# Tuning a nanobody against a DUF952 domain-containing protein

The starting design was a nanobody that lay against its target, a DUF952 domain-containing protein, using CDR2, CDR3 and part of its framework. Every structure and effect on binding described here was computed rather than measured.

Target sequence: MSASEIYKIINKDEWAAAEAAGVFKGASIDLTDGYIHFSTPAQAPETAALHFTGQEGLLLVSVSTDALGDALKWEASRGGDLFPHLYAPLEMSHVTRVDDLPVGTDGKHLFPAHVAAVGESS

Starting nanobody: EVQLVESGGGLVQAGGSLRLSCVASGITISDLAMAWYRQPPGNERDWVATIKGERERYADSVKGRFTVSRDNAKNTLYLQMNSLEPEDTATYYCWDWTNDIWGQGTLVTVSS

Folding the sequences together gives this model.
């Protein structure tokens, strides 16, 4: 089961560099693995909790899976869940929206309502 | 200076085969994520295949026909292309995804 939208959590400065370049070629882990890691709506809050807790200055970058074609693969990772992996740089034209991902007082990030709505229906 | 140099392109008839090479200098590619891309005339670059360690992944359009491989002793990445179709006509590039380095490309023309 694949999601129609997928998300990248990324630092504002790193994303600004990608915007200036016209393309996002990957964060450190993406460069190492040879694909860009994304999360589904259901996966994104857990990703934030595991890897980004307490961090400020984050963005949530939304991408439509329809725009990505063959380069988007759904691959099993820890626990057997399928995760979206993009085997190409991300072109700015494929980004549907970018939202602030602010940290709340408990250190957890506050996801935009549209992510929660999609996650509830999946 | 790090360099990637593709070779092996040329004119081939549909149904034929061709092997592309990408020779790396200034880096050792054995542990890197390496990829092949192609740019059809007048179009954007499209992903073809990626190799990292023993993991190989392919675009659906080439799966079963193309094979990416690496010879660590020669520091060379290969793309074996079989059952070529006119739609495979493109300039083929190798890409060091890890270090964000592209080769200059080698042209493949598949005649019908």
């Amino acid at each position: 089961m694949s999601a129609s939208e997928i998300y990248k959590i990324i630092n504002k400065d790193e994303w600004a560099a990608a915007e200036a370049a016209g393309v996002f070629k990957g964060a450190s882990i993406d460069l190492t693995d040879g694909y860009i890691h994304f999360s589904t709506p259901a996966q994104a809050p857990e990703t934030a909790a595991l890897h980004f807790t307490g961090q400020e200055g984050l963005l949530l970058v939304s991408v439509s899976t329809d725009a990505l074609g063959d380069a988007l693969k759904w691959e099993a990772s820890r626990g057997g869940d399928l995760f979206p992996h993009l085997y190409a740089p991300l072109e700015m034209s494929h980004v549907t929206r970018v939202d602030d991902l602010p940290v709340g007082t408990d250190g957890k990030h506050l996801f935009p309502a549209h992510v929660a709505a999609v996650g509830e229906s999946s | 200076e790090v360099q990637l140099v593709e070779s092996g392109g040329g004119l081939v008839q549909a149904g034929g085969s061709l092997r592309l090479s990408c020779v790396a200098s200034g880096i050792t590619i054995s542990d890197l994520a390496m990829a092949w891309y192609r740019q059809p005339p007048g179009n954007e670059r499209d992903w073809v295949a990626t190799i990292k360690g023993e993991r190989e992944r392919y675009a659906d359009s080439v799966k079963g026909r193309f094979t990416v491989s690496r010879d660590n002793a020669k520091n060379t990445l290969y793309l074996q292309m079989n059952s070529l179709e006119p739609e495979d006509t493109a300039t083929y590039y190798c890409w060091d995804w890890t270090n964000d380095i592209w080769g200059q490309g080698t042209l493949v023309t598949v005649s019908s």

Numbering is sequential along each chain, not by an antibody scheme, and residues are the binder's unless marked as the target's.

In CDR3, W97 lay among target L31, G34, Y35, Y87 and A88. W47, T50 and R57 gathered around target Y87, whose backbone formed a hydrogen bond with the binder's Y37. R57, D60 and D100 made salt bridges with target E75, K73 and K25, respectively. Each round altered the best design so far, called the template.

## Round 1: R55N + R57K + W95N + W97L

R55 touched target D33 and Y35, R57 paired with target E75, W95 met target P89, and W97 spanned several target loops. The variant's predicted interaction lost much of its strength against the template. No reliable pose emerged, perhaps because losing two tryptophans removed too much packing surface.

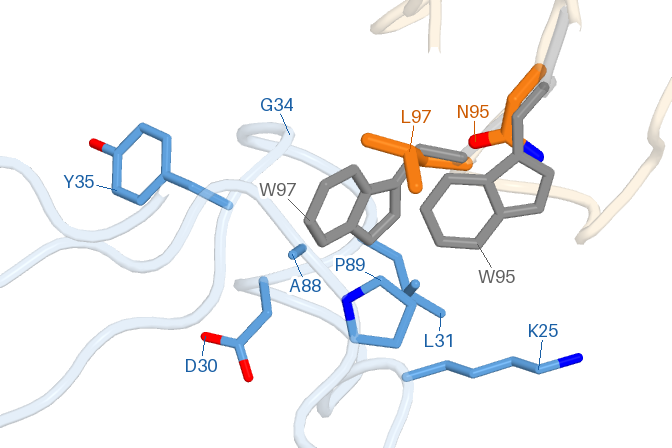
W97L and W95N near target L31, Y35 and P89, with old side chains gray, new ones orange and target residues blue. Only one of the repeated predictions is pictured each time, with dashes for its possible hydrogen bonds; the discussion ignores those that don't recur across predictions.

## Round 2: R55S + A59T + W97F

R55 and W97 hydrogen-bonded to the backbones of target D33 and K25, respectively, while A59 grazed target D70. With these swaps, the binder was predicted to hold the target less firmly. F97 kept only target L31, G34 and Y35, and S55 made no lasting contact. Phenylalanine is smaller than tryptophan and lacks its ring NH, which may have contributed.

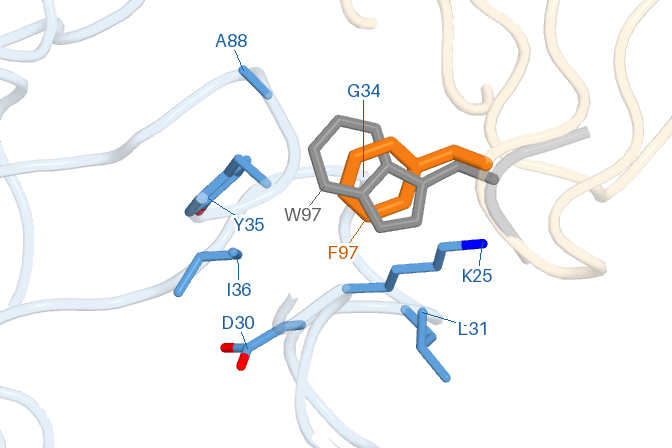
W97F among target K25, L31, G34 and Y35.

## Round 3: R57Y + Y58H

R57 paired with target E75 and leaned on target Y87, while Y58 bonded through its backbone to target K73. The swaps rendered the binder less potent in predicted binding. H58 kept the backbone bond and Y57 still met target Y87, leaving the lost salt bridge as a plausible cost.

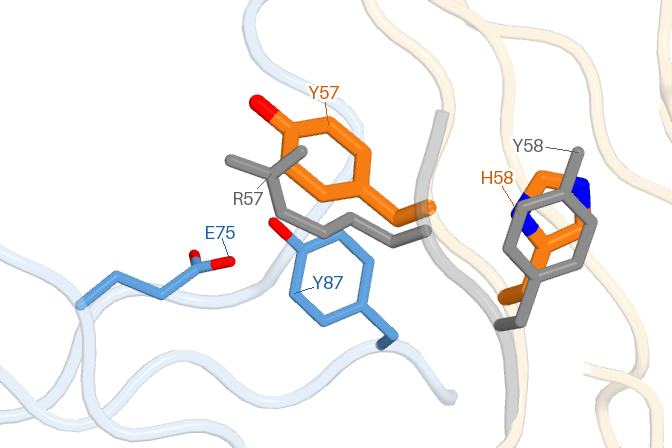
R57Y and Y58H beside target E75 and Y87.

## Round 4: K52G + R57L + W97M

K52 brushed target T32 and D33, R57 paired with target E75, and W97 supplied the broadest CDR3 contact. The modelled interaction fell far below the template's in strength. The binder could not be placed reliably; flexible methionine may have been a poor substitute for a flat ring.

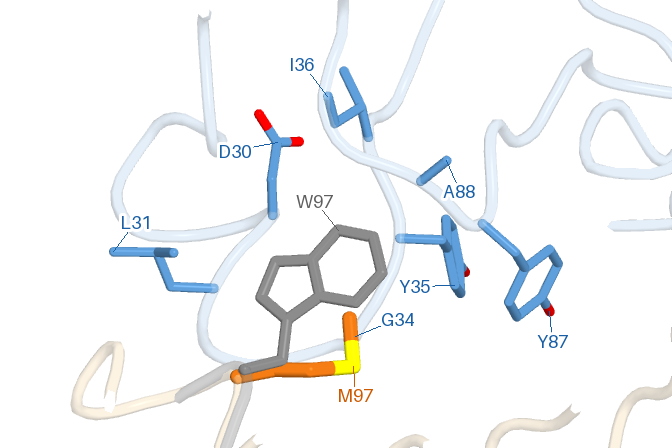
W97M, laid onto the earlier pose, near target L31, Y35 and Y87.

## Round 5: T50S + K52F + R55S + T98L

T50 touched target Y87, K52 grazed target T32 and D33, and R55 and T98 bonded to the target's backbone. This binder was predicted to hold on far less firmly. S50, F52 and L98 rested against target Y87, Y35 and L31, respectively, but this packing apparently could not offset the vanished hydrogen bonds and positive charges.

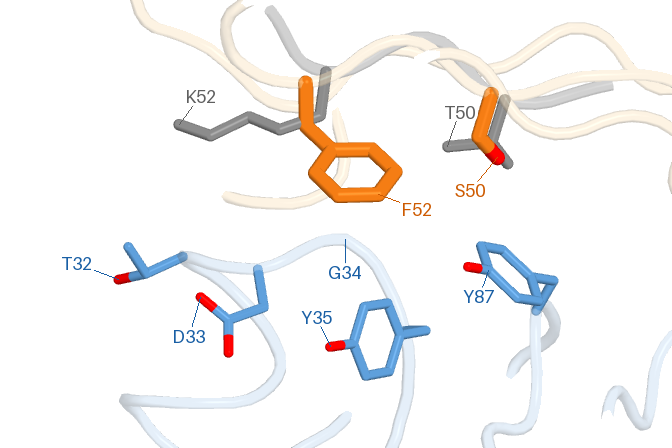
K52F and T50S near target D33, Y35 and Y87.

## Round 6: A33W + K52G + W97R + T98V

A33, K52, W97 and T98 all bordered the target stretch from L31 to G34. The swaps made the binder far less potent in computed binding. No dependable pose remained. Crowding at position 33 and a charge replacing the W97 ring were both possible causes.

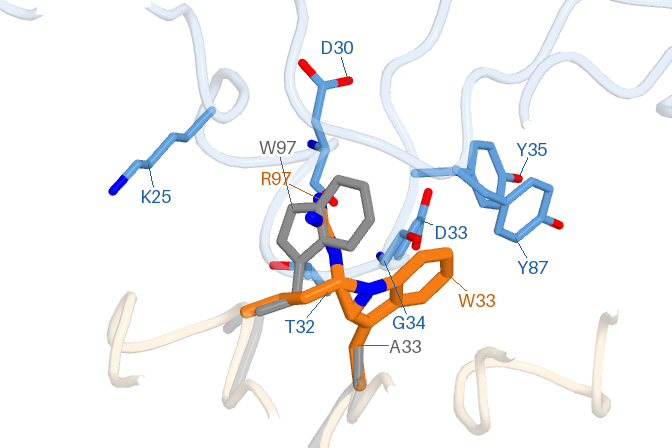
W97R and A33W, laid onto the earlier pose, near target D33, G34 and Y35.

## Round 7: A33H + Y58E

A33 lightly touched target L31 through G34, and the Y58 backbone bonded to target K73. The predicted interaction weakened greatly against the template. Without a trustworthy pose the cause was uncertain, though histidine may have needed more room than alanine's site offered.

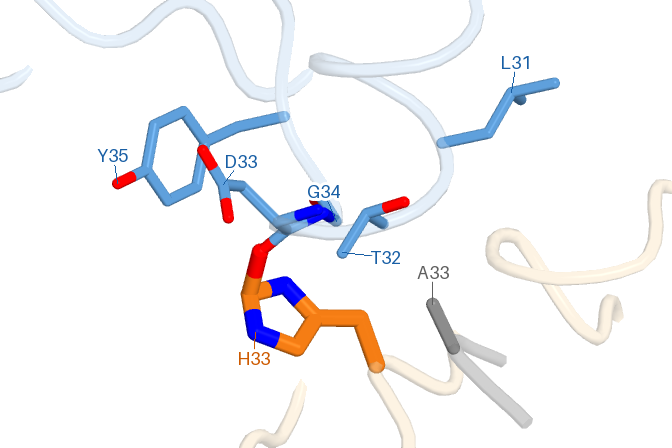
A33H facing target L31 through Y35.

## Round 8: R55K + R57I + T98L + D100F

R55 and T98 bonded to the target's backbone, while R57 and D100 paired with target E75 and K25. With these swaps, the binder was predicted to hold the target more firmly, and it became the template.

K55 took over the salt bridge to target E75 and hydrogen-bonded to target Y87, while I57 fitted against target K73, E75 and Y87. L98 met target L31, and F100 covered target K25 and P89. Preserving a charge pair while adding nonpolar contact probably helped, though no swap was tested alone.

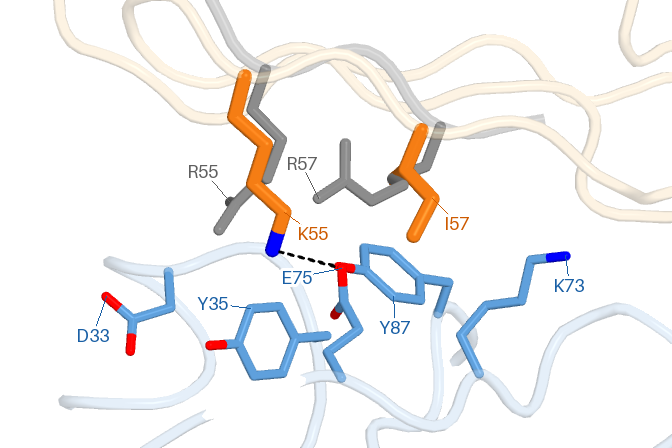
R55K and R57I around target K73, E75 and Y87.

## Round 9: Y58S + A59F

In the new template, Y58 bonded through its backbone to target K73, and A59 rested on target D70. The pair of swaps sharply reduced predicted binding potency. F59 still met target D70, but the backbone bonds from positions 58 and 61 disappeared, suggesting that this segment had shifted.

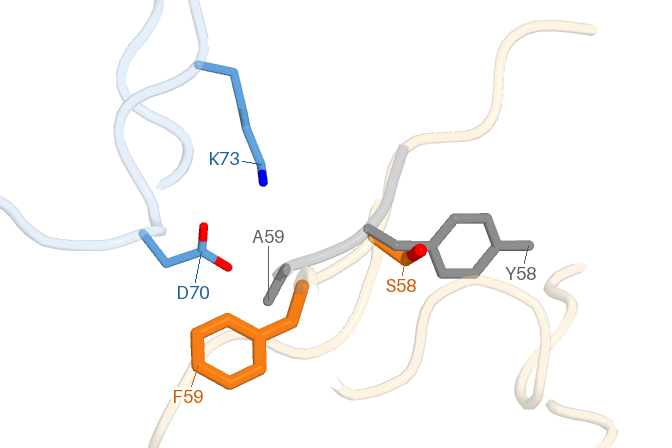
A59F and Y58S beside target D70 and K73.

## Round 10: I57L + A59M

I57 lay against target K73, E75 and Y87, and A59 against target D70. The computed interaction lost a great deal of strength. L57 retained only target Y87, and D60 and S61 lost their backbone bonds to target D70. Leucine's different branching, methionine's length, or both may have spoiled a close fit.

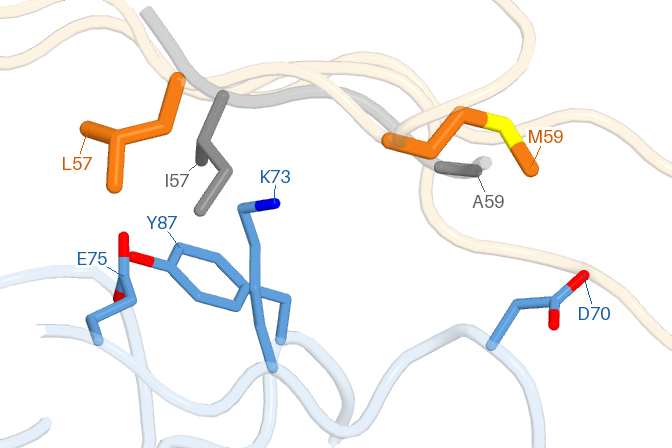
I57L and A59M near target D70, K73, E75 and Y87.

## Round 11: A33K + K52R

A33 skimmed target L31 through G34, and K52 now bonded to the backbone of target T32. The altered binder was predicted to hold the target much less firmly. No credible pose was found. Positive charge near target D33 seemed insufficient to make up for the added bulk.

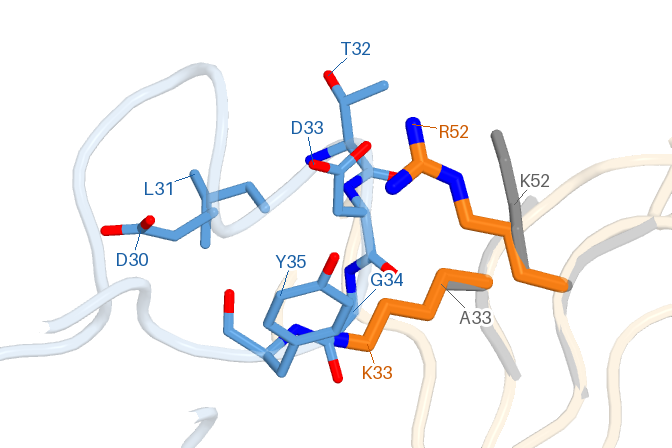
A33K and K52R, laid onto the earlier pose, near target T32 and D33.

## Round 12: A33I + F100I

A33 sat at the edge of target L31 through G34, while F100 covered target K25 and P89. The swaps rendered the binder less potent in modelled binding. I33 packed against target L31 and G34, but I100 lost target P89, and Y37 and K52 lost hydrogen bonds. These losses apparently outweighed new bonds from W97 and L98 to target K25.

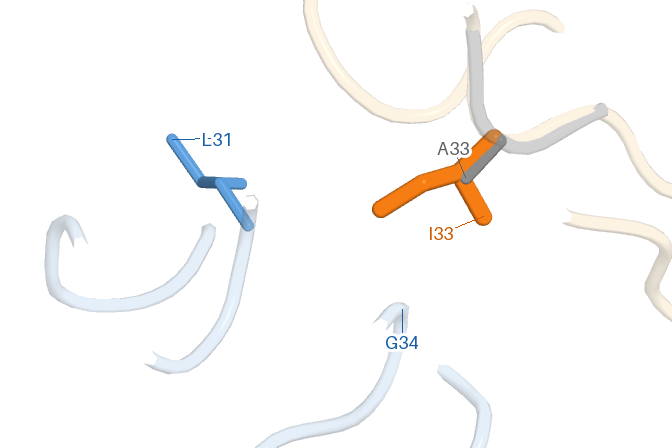
A33I beside target L31 and G34, with the old binder laid onto the new pose.

## Round 13: A33F + K55G + Y58G

A33 grazed the target's short helix, K55 engaged target E75 and Y87, and Y58 bonded to target K73. The predicted interaction was far weaker than the template's. F33 reached target T32, D33 and G34, and G58 kept its backbone bond, but G55 lost contact. The missing salt bridge and the flexibility of two glycines were likely costs.

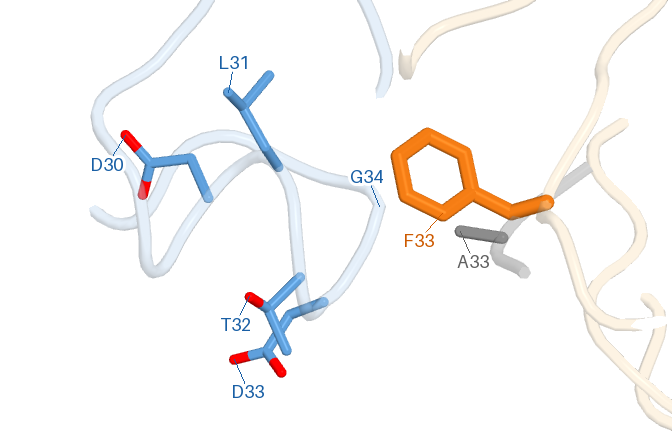
A33F against target T32, D33 and G34.

## Round 14: T50W + K55H + A59Y + L98F

T50 touched target Y87, K55 paired with target E75, A59 met target D70, and L98 met target L31. With these aromatic swaps, the binder was predicted to hold the target less firmly. W50 and Y59 added packing and bonds to the backbones of target G34 and Y87. However, the K55 salt bridge and Y37 hydrogen bond were gone, so the new contacts may have displaced more useful ones.

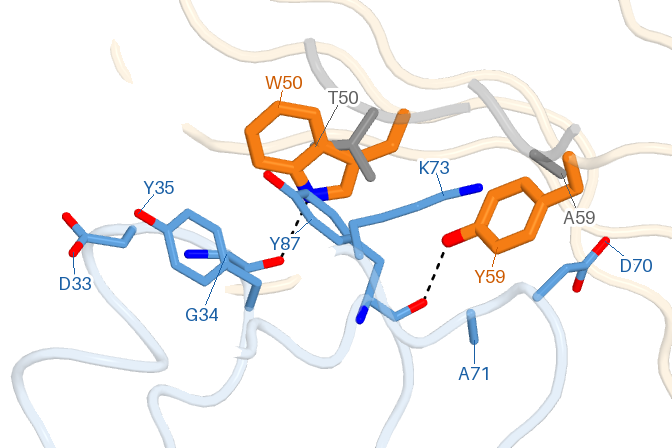
T50W and A59Y near target G34, Y35, D70 and Y87.

## Round 15: W95K + L98P + F100E

W95 by now only brushed target P89, L98 lay on target L31, and F100 covered target K25 and P89. The swaps rendered the binder more potent in predicted binding, and all three entered the template.

K95 and P98 made only glancing contacts, while E100 lay against target K25 and L31 without a salt bridge. These contacts did not explain the gain, although proline may have stiffened CDR3 in a suitable shape.

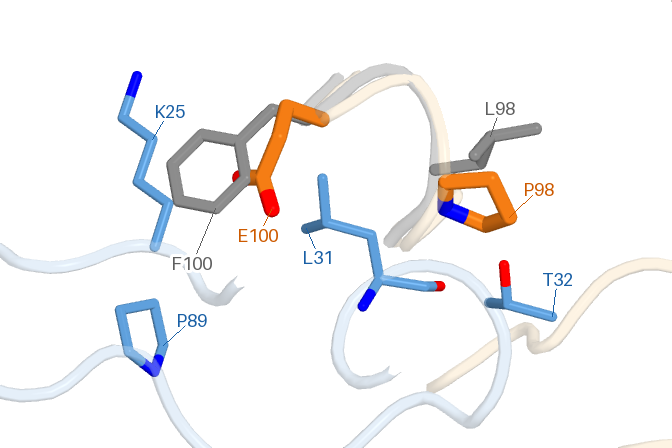
F100E and L98P near target K25, L31, T32 and P89.

## Round 16: K52Y + P98T + E100D

K52 now formed a salt bridge with target D33, P98 grazed target L31 and T32, and E100 touched target K25 and L31. The modelled interaction lost much of its strength, and no reliable pose emerged. Removing the lysine's charge or the proline's rigidity could have been responsible.

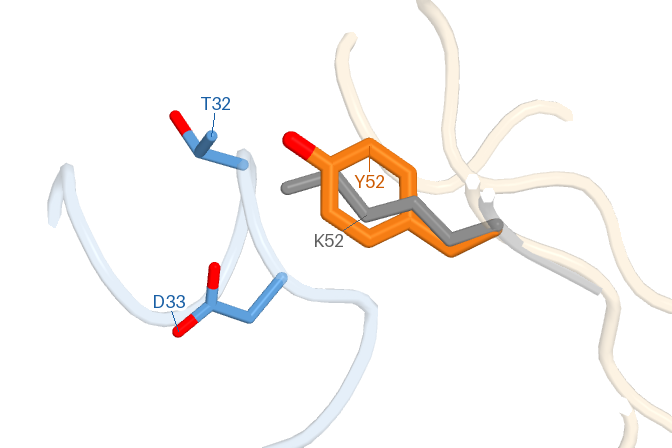
K52Y, laid onto the earlier pose, beside target T32 and D33.

## Round 17: E56L + E100F

E56 had no lasting target contact, and E100 lay against target K25 and L31. With these swaps, the binder was predicted to hold the target more firmly, and it became the template.

F100 again covered target K25 and P89, W97 gained a bond to the backbone of target G34, and L56 stayed out of contact. Ring packing against proline may have helped, as may shedding two negative charges near an acidic target.

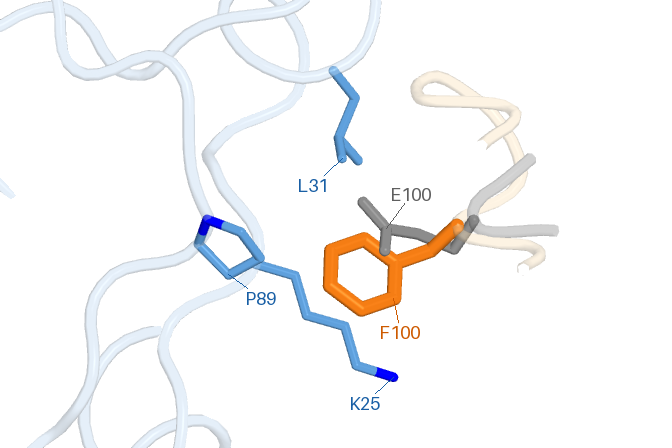
E100F among target K25, L31 and P89.

## Round 18: S30R + Y58H + P98L

S30 made no persistent contact, Y58 bonded to target K73, and P98 skimmed target L31. The swaps left predicted binding potency about the same, and the template stood. L98 packed against target L31 and K52 gained a hydrogen bond, while H58 and D60 lost backbone bonds, a seemingly even trade.

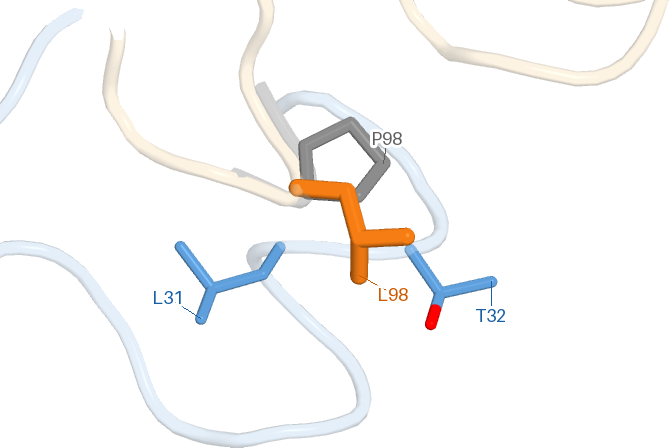
P98L beside target L31 and T32.

## Round 19: S30R + P98L

S30, clear of the target, and P98, grazing target L31, were swapped again with Y58 retained. The predicted interaction kept roughly the template's strength, and neither swap was carried forward. L98 again met target L31, while R30 found no partner. Comparison with round 18 suggested that histidine and tyrosine served about equally at position 58.

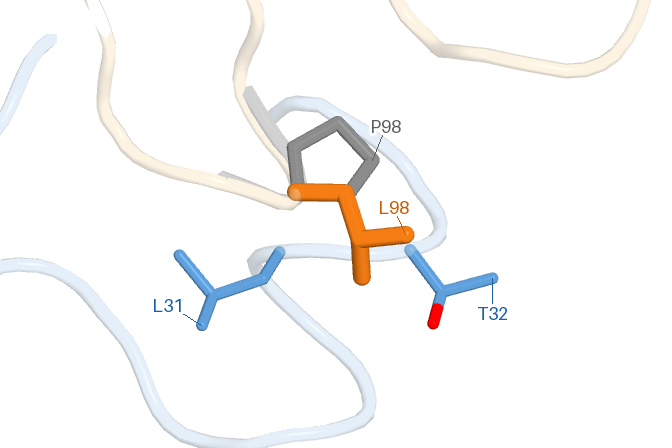
P98L next to target L31 and T32.

## The resulting design

The best design came from round 17 and differed from the start by R55K + E56L + R57I + W95K + T98P + D100F. Its predicted binding was far stronger than the starting design's, and its interface was confidently modelled.

Final sequence: EVQLVESGGGLVQAGGSLRLSCVASGITISDLAMAWYRQPPGNERDWVATIKGEKLIYADSVKGRFTVSRDNAKNTLYLQMNSLEPEDTATYYCKDWPNFIWGQGTLVTVSS

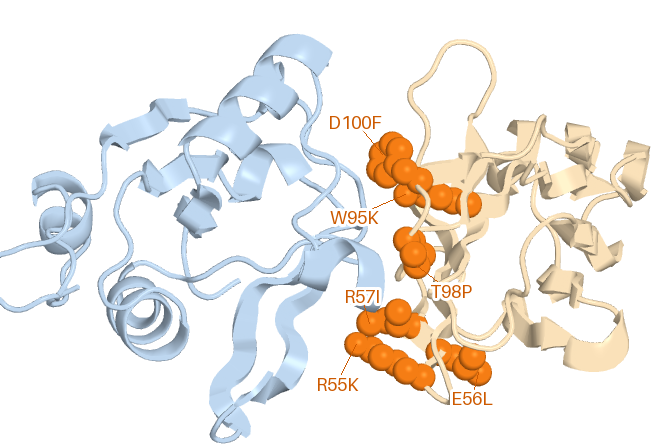
The final complex, with the target pale blue, the binder pale orange and side chains that differ from the start as orange spheres.

## What this target wants from a binder

Because swaps came in groups, these preferences are inferences. The predictions favor an interface built around target Y87, held by the binder's Y37, W47, T50, K55 and I57. They favor a positive side chain reaching target E75, best supplied here by lysine at 55 with nonpolar isoleucine at 57. Nearby, the Y58 backbone and D60 secure target K73 and D70.

In CDR3, the predictions favor tryptophan at 97, spread across target L31, G34, Y35, A88 and P89. Phenylalanine at 100 suits target K25 and P89, although glutamate also appeared in an improved design. Position 98 accepts proline or leucine, and 95 does not require tryptophan.

The predictions also favor small alanines at 33 and 59, lysine at 52 beside target T32 and D33, and an aromatic ring at 58. Every variant that enlarged either alanine, replaced K52 or W97, or removed that ring fared worse, even when it gained contacts, so those are the changes to avoid.